Researcher: The binder covers a patch of strand, loops and flanking helices on phosphoglycolate phosphatase from Bacillota.

The target is: MRKGCLFDLDGTLVNSLTDLALSTNEVLRNHQLPQHDISKYNHFVGNGIQKLMERALGQEHLDILDECLREFQVVYARRYLDHTQPYEGIMELIETLYDQGIKLSVVTNKPHDMAIQIVEHLFPNRFVSILGQQDAYPIKPNPESVHFALMAMKLSRQDCYFIGDSDVDIETGYRADMKTIGVSWGFRGRLELEEAGADYVVDEAMEIWRIINENWGE

The starting minibinder is: MTKVYAKRKGDVAELIAKNEDDGKELRIYARGLTDEELLELAKAMYEALDAETGELTIDDDNFTIKVN

Folding the sequences together gives this model.
Amino acid sequence: MRKGCLFDLDGTLVNSLTDLALSTNEVLRNHQLPQHDISKYNHFVGNGIQKLMERALGQEHLDILDECLREFQVVYARRYLDHTQPYEGIMELIETLYDQGIKLSVVTNKPHDMAIQIVEHLFPNRFVSILGQQDAYPIKPNPESVHFALMAMKLSRQDCYFIGDSDVDIETGYRADMKTIGVSWGFRGRLELEEAGADYVVDEAMEIWRIINENWGE
Amino acid sequence: MTKVYAKRKGDVAELIAKNEDDGKELRIYARGLTDEELLELAKAMYEALDAETGELTIDDDNFTIKVN
Repeated sequence: MRKGCLFDLDGTLVNSLTDLALSTNEVLRNHQLPQHDISKYNHFVGNGIQKLMERALGQEHLDILDECLREFQVVYARRYLDHTQPYEGIMELIETLYDQGIKLSVVTNKPHDMAIQIVEHLFPNRFVSILGQQDAYPIKPNPESVHFALMAMKLSRQDCYFIGDSDVDIETGYRADMKTIGVSWGFRGRLELEEAGADYVVDEAMEIWRIINENWGE
Repeated sequence: MTKVYAKRKGDVAELIAKNEDDGKELRIYARGLTDEELLELAKAMYEALDAETGELTIDDDNFTIKVN
């Protein structure tokens, strides 16, 4: 029997909040604009880099959005691994799933090249496919990238779980007709995941393995 | 014209499909696929870019796919 897991990256596998926040604040500072406390970025991240910058700039500064996006990419390319680490239990989870023959993919609204660099650095030789944000398809919750991930995994959607930390991820899984697991440790929290209708919500990474193992034969 | 290329290193390939007429580019990182499986994925990428014509080419050092 074959099973697969499709993971969001930021807020699910890796805690990237500090590096995203510091990079955005550097761009804001270079334009003499107000910076934000790192904790506010929980509300800015998750819908792609453009939305992150829009939220950080505010409506009255959207006239410089394109310039700030270009600057952000340069700054973030320098900072992206300064503080970014897997969440507690994630390394054990990934190793356990891999050892059990469960295929793993990343589907993220993070830019494609950055997603590859982070995943290959932190989880070498574990993931079958990585699909990040790129112009060829709409970002999540559009499920088009999921279809390519499933193709690369050679699995049907019925044999896979979509795993993420935000309503965007739960909606993506729903649109792809997949079971969903919401993780409470990420950027958004349990209430949002429950309100989005996640099939499961977990507080610790190894609960994901227990869900899969408990349902192995079904 | 849409061309699909692969840059292979060990068991990893990054497949790149580019429609040269409209500039659309689709990239997929994939691990552990056979050449036949990579070809199937490349054909799906080609169809996703809705190309009229293409050439499918595979070489030993760089996996290049052009769909006819």

Modeller: It meets that patch mainly with its third strand and first helix. Residues numbered above 100 are the target's, and the rest are the binder's. All structures and effects here are computed, not measured by experiment.

Researcher: Leu26 packs against Ala136, Tyr137 and Phe148, and Ile28 against Phe148. Does lysine in place of Leu26, with valine in place of Ile28, hurt binding?

Modeller: No, predicted binding is essentially unchanged, so we keep the starting design. Lys26 leaves Phe148 but gains a salt bridge to Glu144 and a hydrogen bond to Ala136's backbone, perhaps a fair trade. Val28 contacts Leu131 and Phe148.

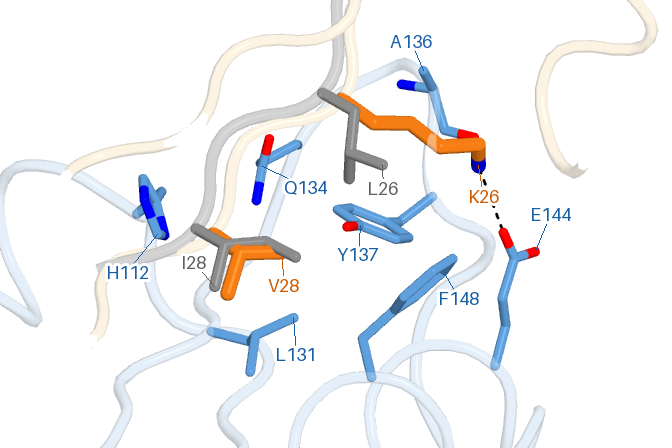
Lysine in place of Leu26 and valine in place of Ile28 near Glu144 and Phe148, with old side chains gray, new ones orange and target residues blue. Only one of the repeated predictions is pictured each time, with dashes for its possible hydrogen bonds; a bond that most other predictions lack is treated as absent in the text.

Researcher: Tyr29 lies against Ile116, Glu120, Ser129 and Ile130, and Arg31 against Asn125 and Val128. Do asparagine in place of Tyr29 and glutamine in place of Arg31 weaken binding?

Modeller: Yes, they are predicted to. Both keep their backbone hydrogen bonds, and Asn29 bonds to His112, but the shorter side chains cover less surface and lose hydrogen bonds to Glu120 and Asn125, which may explain it.

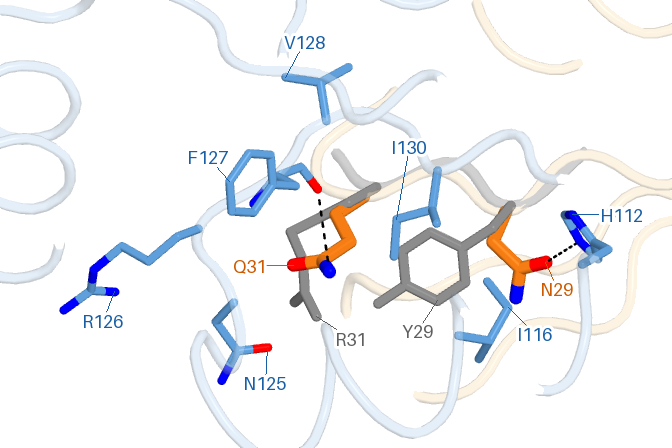
Asparagine in place of Tyr29 and glutamine in place of Arg31, near Ile116 and Asn125.

Researcher: Glu25 grazes Gln134 and Ala136, and Ala30 grazes Val128 and Ser129. What happens with valine in place of each?

Modeller: Predicted binding increases, and this mutant becomes the working design. Val30 just reaches Ala152, and Arg31 gains a salt bridge to Glu120 while Tyr29 loses its hydrogen bond there. These small shifts explain little; valine's preference for strands may steady the binding edge.

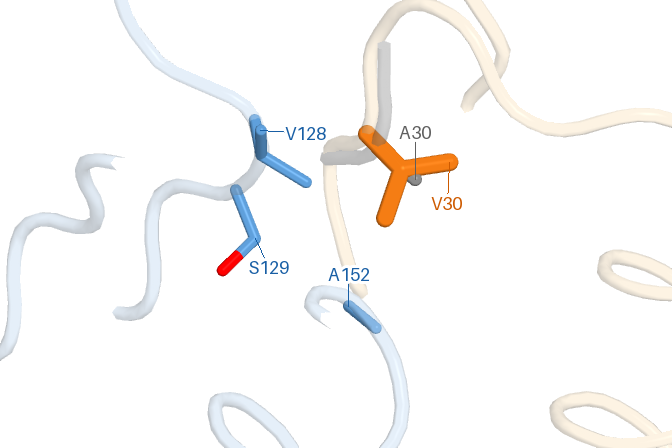
Valine in place of Ala30, near Val128, Ser129 and Ala152.

Researcher: Arg27 rests on His112 and forms a salt bridge with Asp113, while Leu49 has no steady contact. Imagine isoleucine in place of Arg27 and phenylalanine in place of Leu49. How would affinity compare?

Modeller: Lower than the working design's, by prediction. Ile27 retains only a backbone hydrogen bond to Gln134, Glu14 loses its hydrogen bond to His112, and Phe49 merely brushes Ala136. Losing hold around His112 may be the cost.

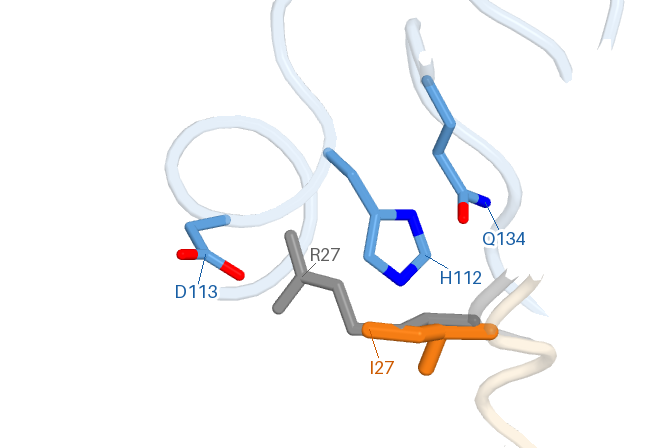
Isoleucine in place of Arg27, near His112, Asp113 and Gln134.

Researcher: Ile28 now sits on Leu131 and Phe148, and Arg31 bonds to Glu120 and Asn125. Does lysine in place of each strengthen the binder's hold?

Modeller: No, predicted binding gets far weaker, with no reliable bound arrangement to inspect. Burying a charge against Leu131 and Phe148 is a plausible cause, though Lys31 may contribute.

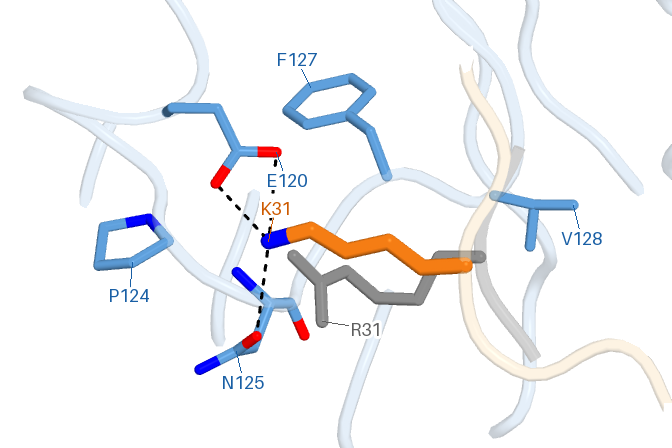
Lysine in place of Arg31, near Glu120, Asn125 and Val128.

Researcher: Arg27 contacts His112 and Asp113, and Leu41 lightly touches Phe148, Met151 and Ala152. Does lysine in place of Arg27, with phenylalanine in place of Leu41, hurt binding?

Modeller: Yes, it hurts predicted binding. Phe41 settles on Met151 and Ala152, but Lys27 loses both of arginine's side-chain contacts, so charge alone apparently cannot preserve them. Glu14 also lets go of His112, and Ile28 of Leu131.

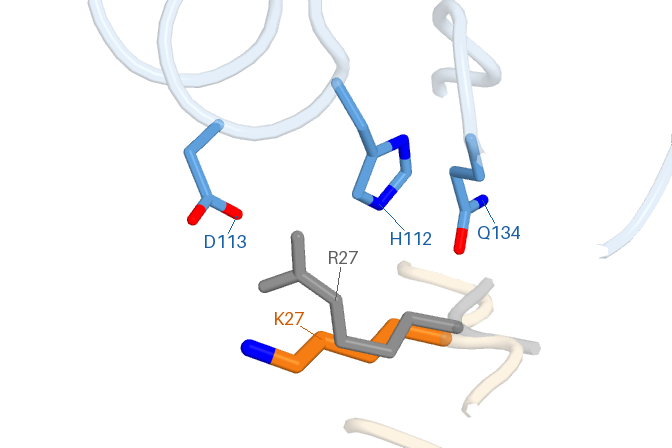
Lysine in place of Arg27, near His112, Asp113 and Gln134.

Researcher: Tyr29 covers Ile116, Glu120 and Ile130, and Leu41 skims Met151 and its neighbours. Do arginine in place of Tyr29 and tryptophan in place of Leu41 weaken binding?

Modeller: No, predicted binding looks unaffected, and the working design stays. Arg29 keeps only Ile116, losing even the backbone bond to Ile130, and Trp41 makes little contact. New packing of Val30 on Ala152 and Met45 on Met151 may compensate.

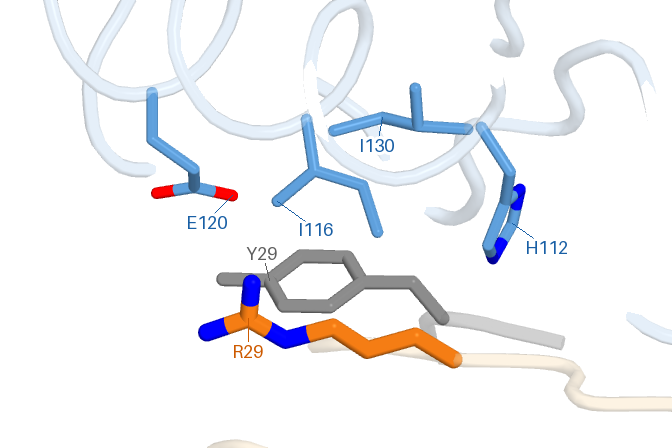
Arginine in place of Tyr29, near Ile116, Glu120 and Ile130.

Researcher: Glu14 bonds to His112 but lies near the like-charged Asp113, Arg27's partner. What happens with proline in place of Glu14 and alanine in place of Arg27?

Modeller: Predicted binding stays put, so neither is kept. Pro14 has no lasting contact, Ala27 rests on His112 and Gln134, and Val25 gains a backbone bond to Asp135. The salt bridge is evidently dispensable here, perhaps because the repulsion from Glu14 disappears too.

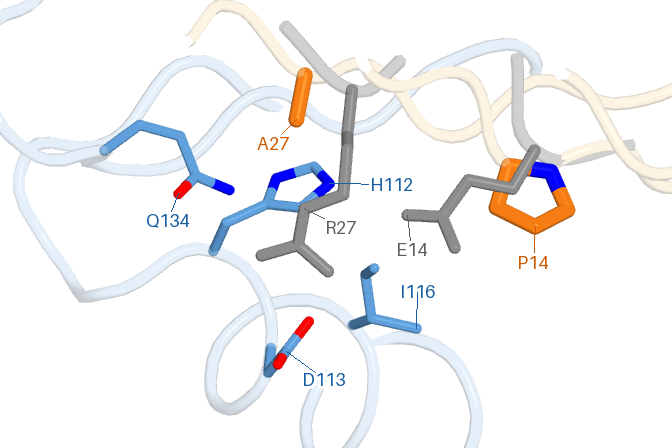
Alanine in place of Arg27 and proline in place of Glu14, near His112 and Asp113.

Researcher: Leu26 contacts Ala136, Tyr137 and Phe148, and Val30 grazes Val128, Ser129 and Ala152. How would affinity compare with glutamate in place of Leu26 and alanine in place of Val30?

Modeller: It is predicted to be much lower. Glu26 bonds to Gln134 and Ala136's backbone but leaves Phe148. Lysine left it too, yet could pair with Glu144, which glutamate would probably repel. Ala30 also undoes part of the earlier improvement.

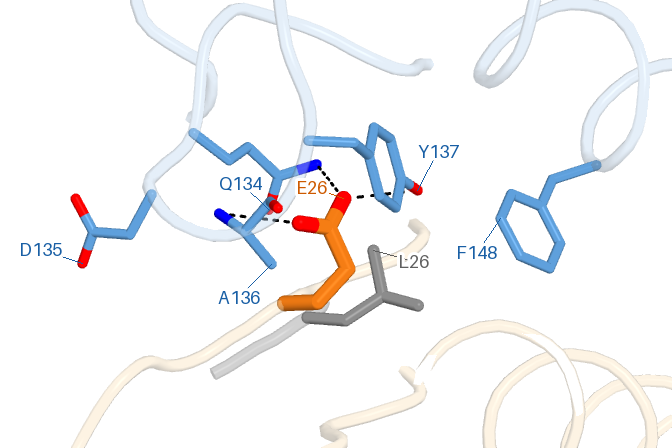
Glutamate in place of Leu26, near Gln134, Ala136 and Phe148.

Researcher: Leu26 has those same three partners, and Leu33, in a loop, brushes Val128 and Ala152. Do alanine in place of Leu26 and glutamate in place of Leu33 strengthen the hold?

Modeller: No, modelled binding gets weaker. Glu33 forms a salt bridge with Lys154, but Ala26 hardly reaches Ala136 and Tyr137 and misses Phe148. The lost packing probably outweighs the new charge pair.

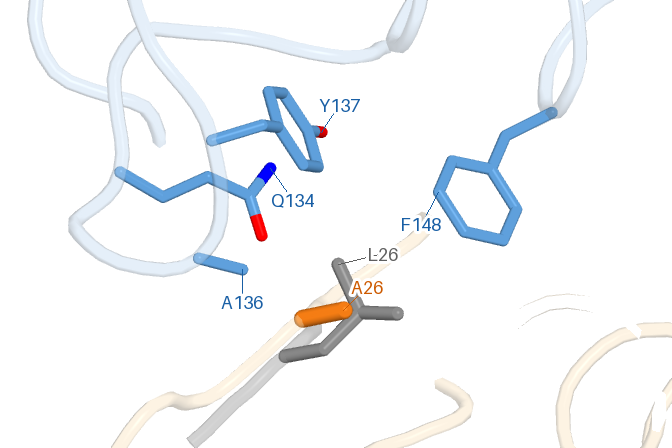
Alanine in place of Leu26, near Ala136, Tyr137 and Phe148.

Researcher: Tyr29 lies on Ile116, Glu120 and Ile130, and Glu40 just touches Met151 and Lys154. Does phenylalanine in place of Tyr29, with lysine in place of Glu40, hurt binding?

Modeller: Yes, predicted binding suffers. Phe29 keeps the packing and adds Ser129, while Lys40 makes no steady contact. The contacts don't explain the drop; the missing hydroxyl or a positive charge near Lys154 could matter.

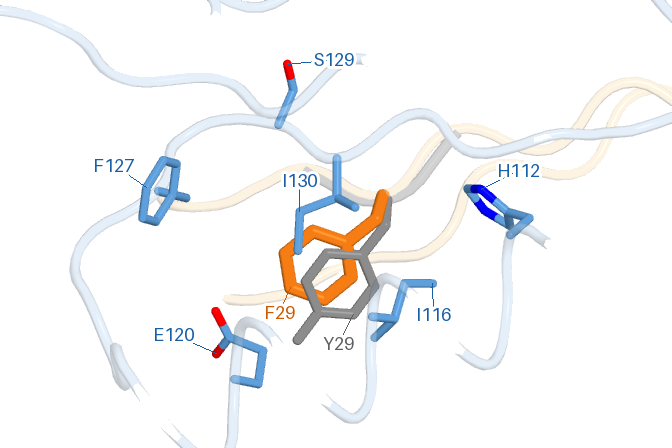
Phenylalanine in place of Tyr29, near Ile116, Glu120 and Ile130.

Researcher: Ile28 contacts Leu131 and Phe148, and Glu37 forms a salt bridge with Lys154. Do valine in place of Ile28 and aspartate in place of Glu37 weaken binding?

Modeller: No, they strengthen predicted binding, and both enter the working design. Each keeps its partners, so the reason is unclear, though shorter side chains may fit more snugly. Val28 brought no gain alongside Lys26, and neither replacement can be credited alone.

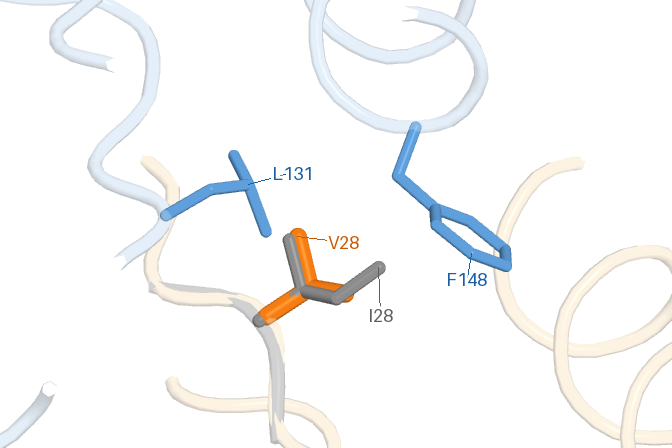
Valine in place of Ile28, near Leu131 and Phe148.

Researcher: Tyr29 still covers Ile116, Glu120 and Ile130, and Ala48 touches Phe148. What happens with phenylalanine in place of Tyr29 and valine in place of Ala48?

Modeller: Predicted binding decreases, although both keep their contacts and Leu41 adds packing on Phe148 and Met151. Both Phe29 mutants fall back, hinting that the hydroxyl matters, but Val48 might instead crowd Phe148.

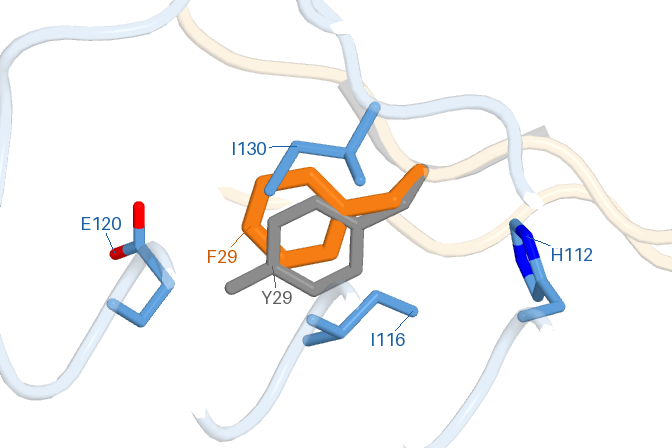
Phenylalanine in place of Tyr29, beside His112, Ile116 and Glu120.

Researcher: Leu26 meets Ala136, Tyr137 and Phe148, and Arg31 bonds to Glu120 and Asn125. Imagine isoleucine in place of Leu26 and leucine in place of Arg31. How would affinity compare?

Modeller: Expect lower affinity. Ile26 loses Tyr137. Leu31 lies against Asn125, Phe127 and Val128 but cannot make arginine's salt bridge or side-chain hydrogen bond. Either loss could be responsible.

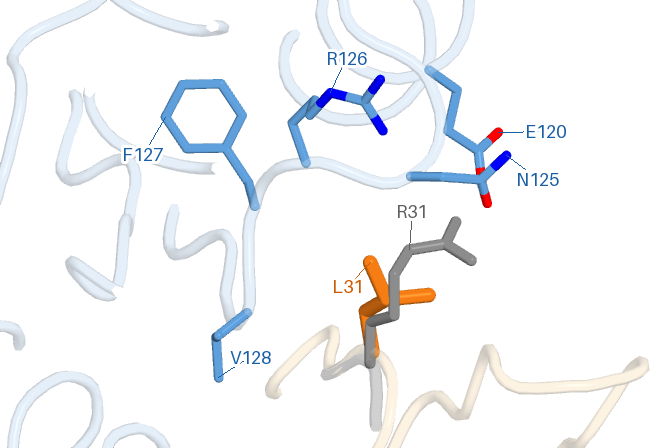
Leucine in place of Arg31, near Glu120, Asn125 and Phe127.

Researcher: Tyr29 packs against Ile116, Glu120 and Ile130, and Met45 against Phe148. Do histidine in place of Tyr29 and glutamine in place of Met45 strengthen the hold?

Modeller: No, predicted binding gets weaker. His29 hydrogen-bonds to Glu120 but no longer packs on it. Gln45 still meets Phe148, while Ala48 loses that contact. A polar amide probably suits this aromatic ring less than methionine does.

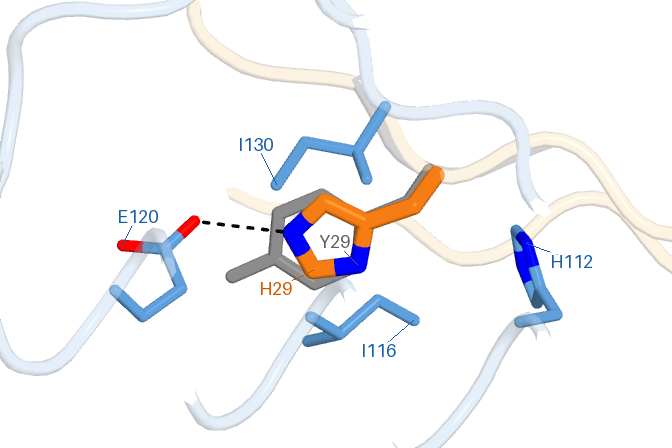
Histidine in place of Tyr29, near Ile116, Glu120 and Ile130.

Researcher: Which design is best overall, and what does this target want?

Modeller: The best has valine in place of Glu25, Ile28 and Ala30, and aspartate in place of Glu37. Its predicted binding is far better than the starting design's, with a confidently modelled interface.

Its sequence is: MTKVYAKRKGDVAELIAKNEDDGKVLRVYVRGLTDEDLLELAKAMYEALDAETGELTIDDDNFTIKVN

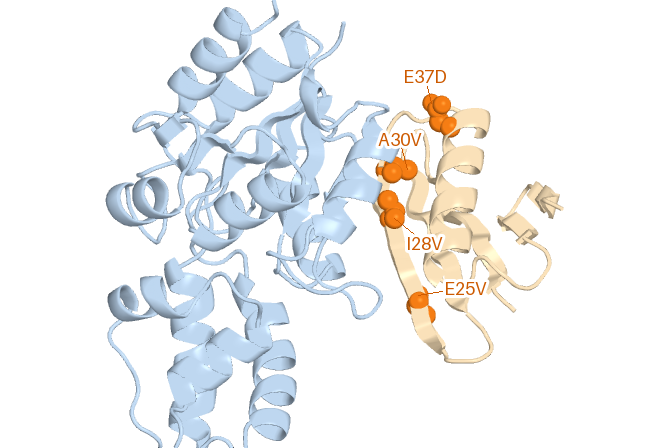
The whole final complex, with the target pale blue, the binder pale orange and side chains that differ from the start as orange spheres.

Modeller: The predictions favor a strand anchored by backbone hydrogen bonds from position 29 to Ile130 and from 31 to Val128, with valines at 25 and 30. Around Phe148 they favor nonpolar side chains: Leu26, Val28, Met45 and Ala48. At the polar edges they favor Tyr29 over Ile116 and Glu120, Arg31 reaching Glu120 and Asn125, and Asp37 facing Lys154. Arg27 suits Asp113, at least while Glu14 remains.

They argue against lysine at 28, glutamate or alanine at 26, and replacing Arg31, and show no gain from aromatic bulk at 41. Since the replacements all come in pairs, these single-position preferences remain inferences.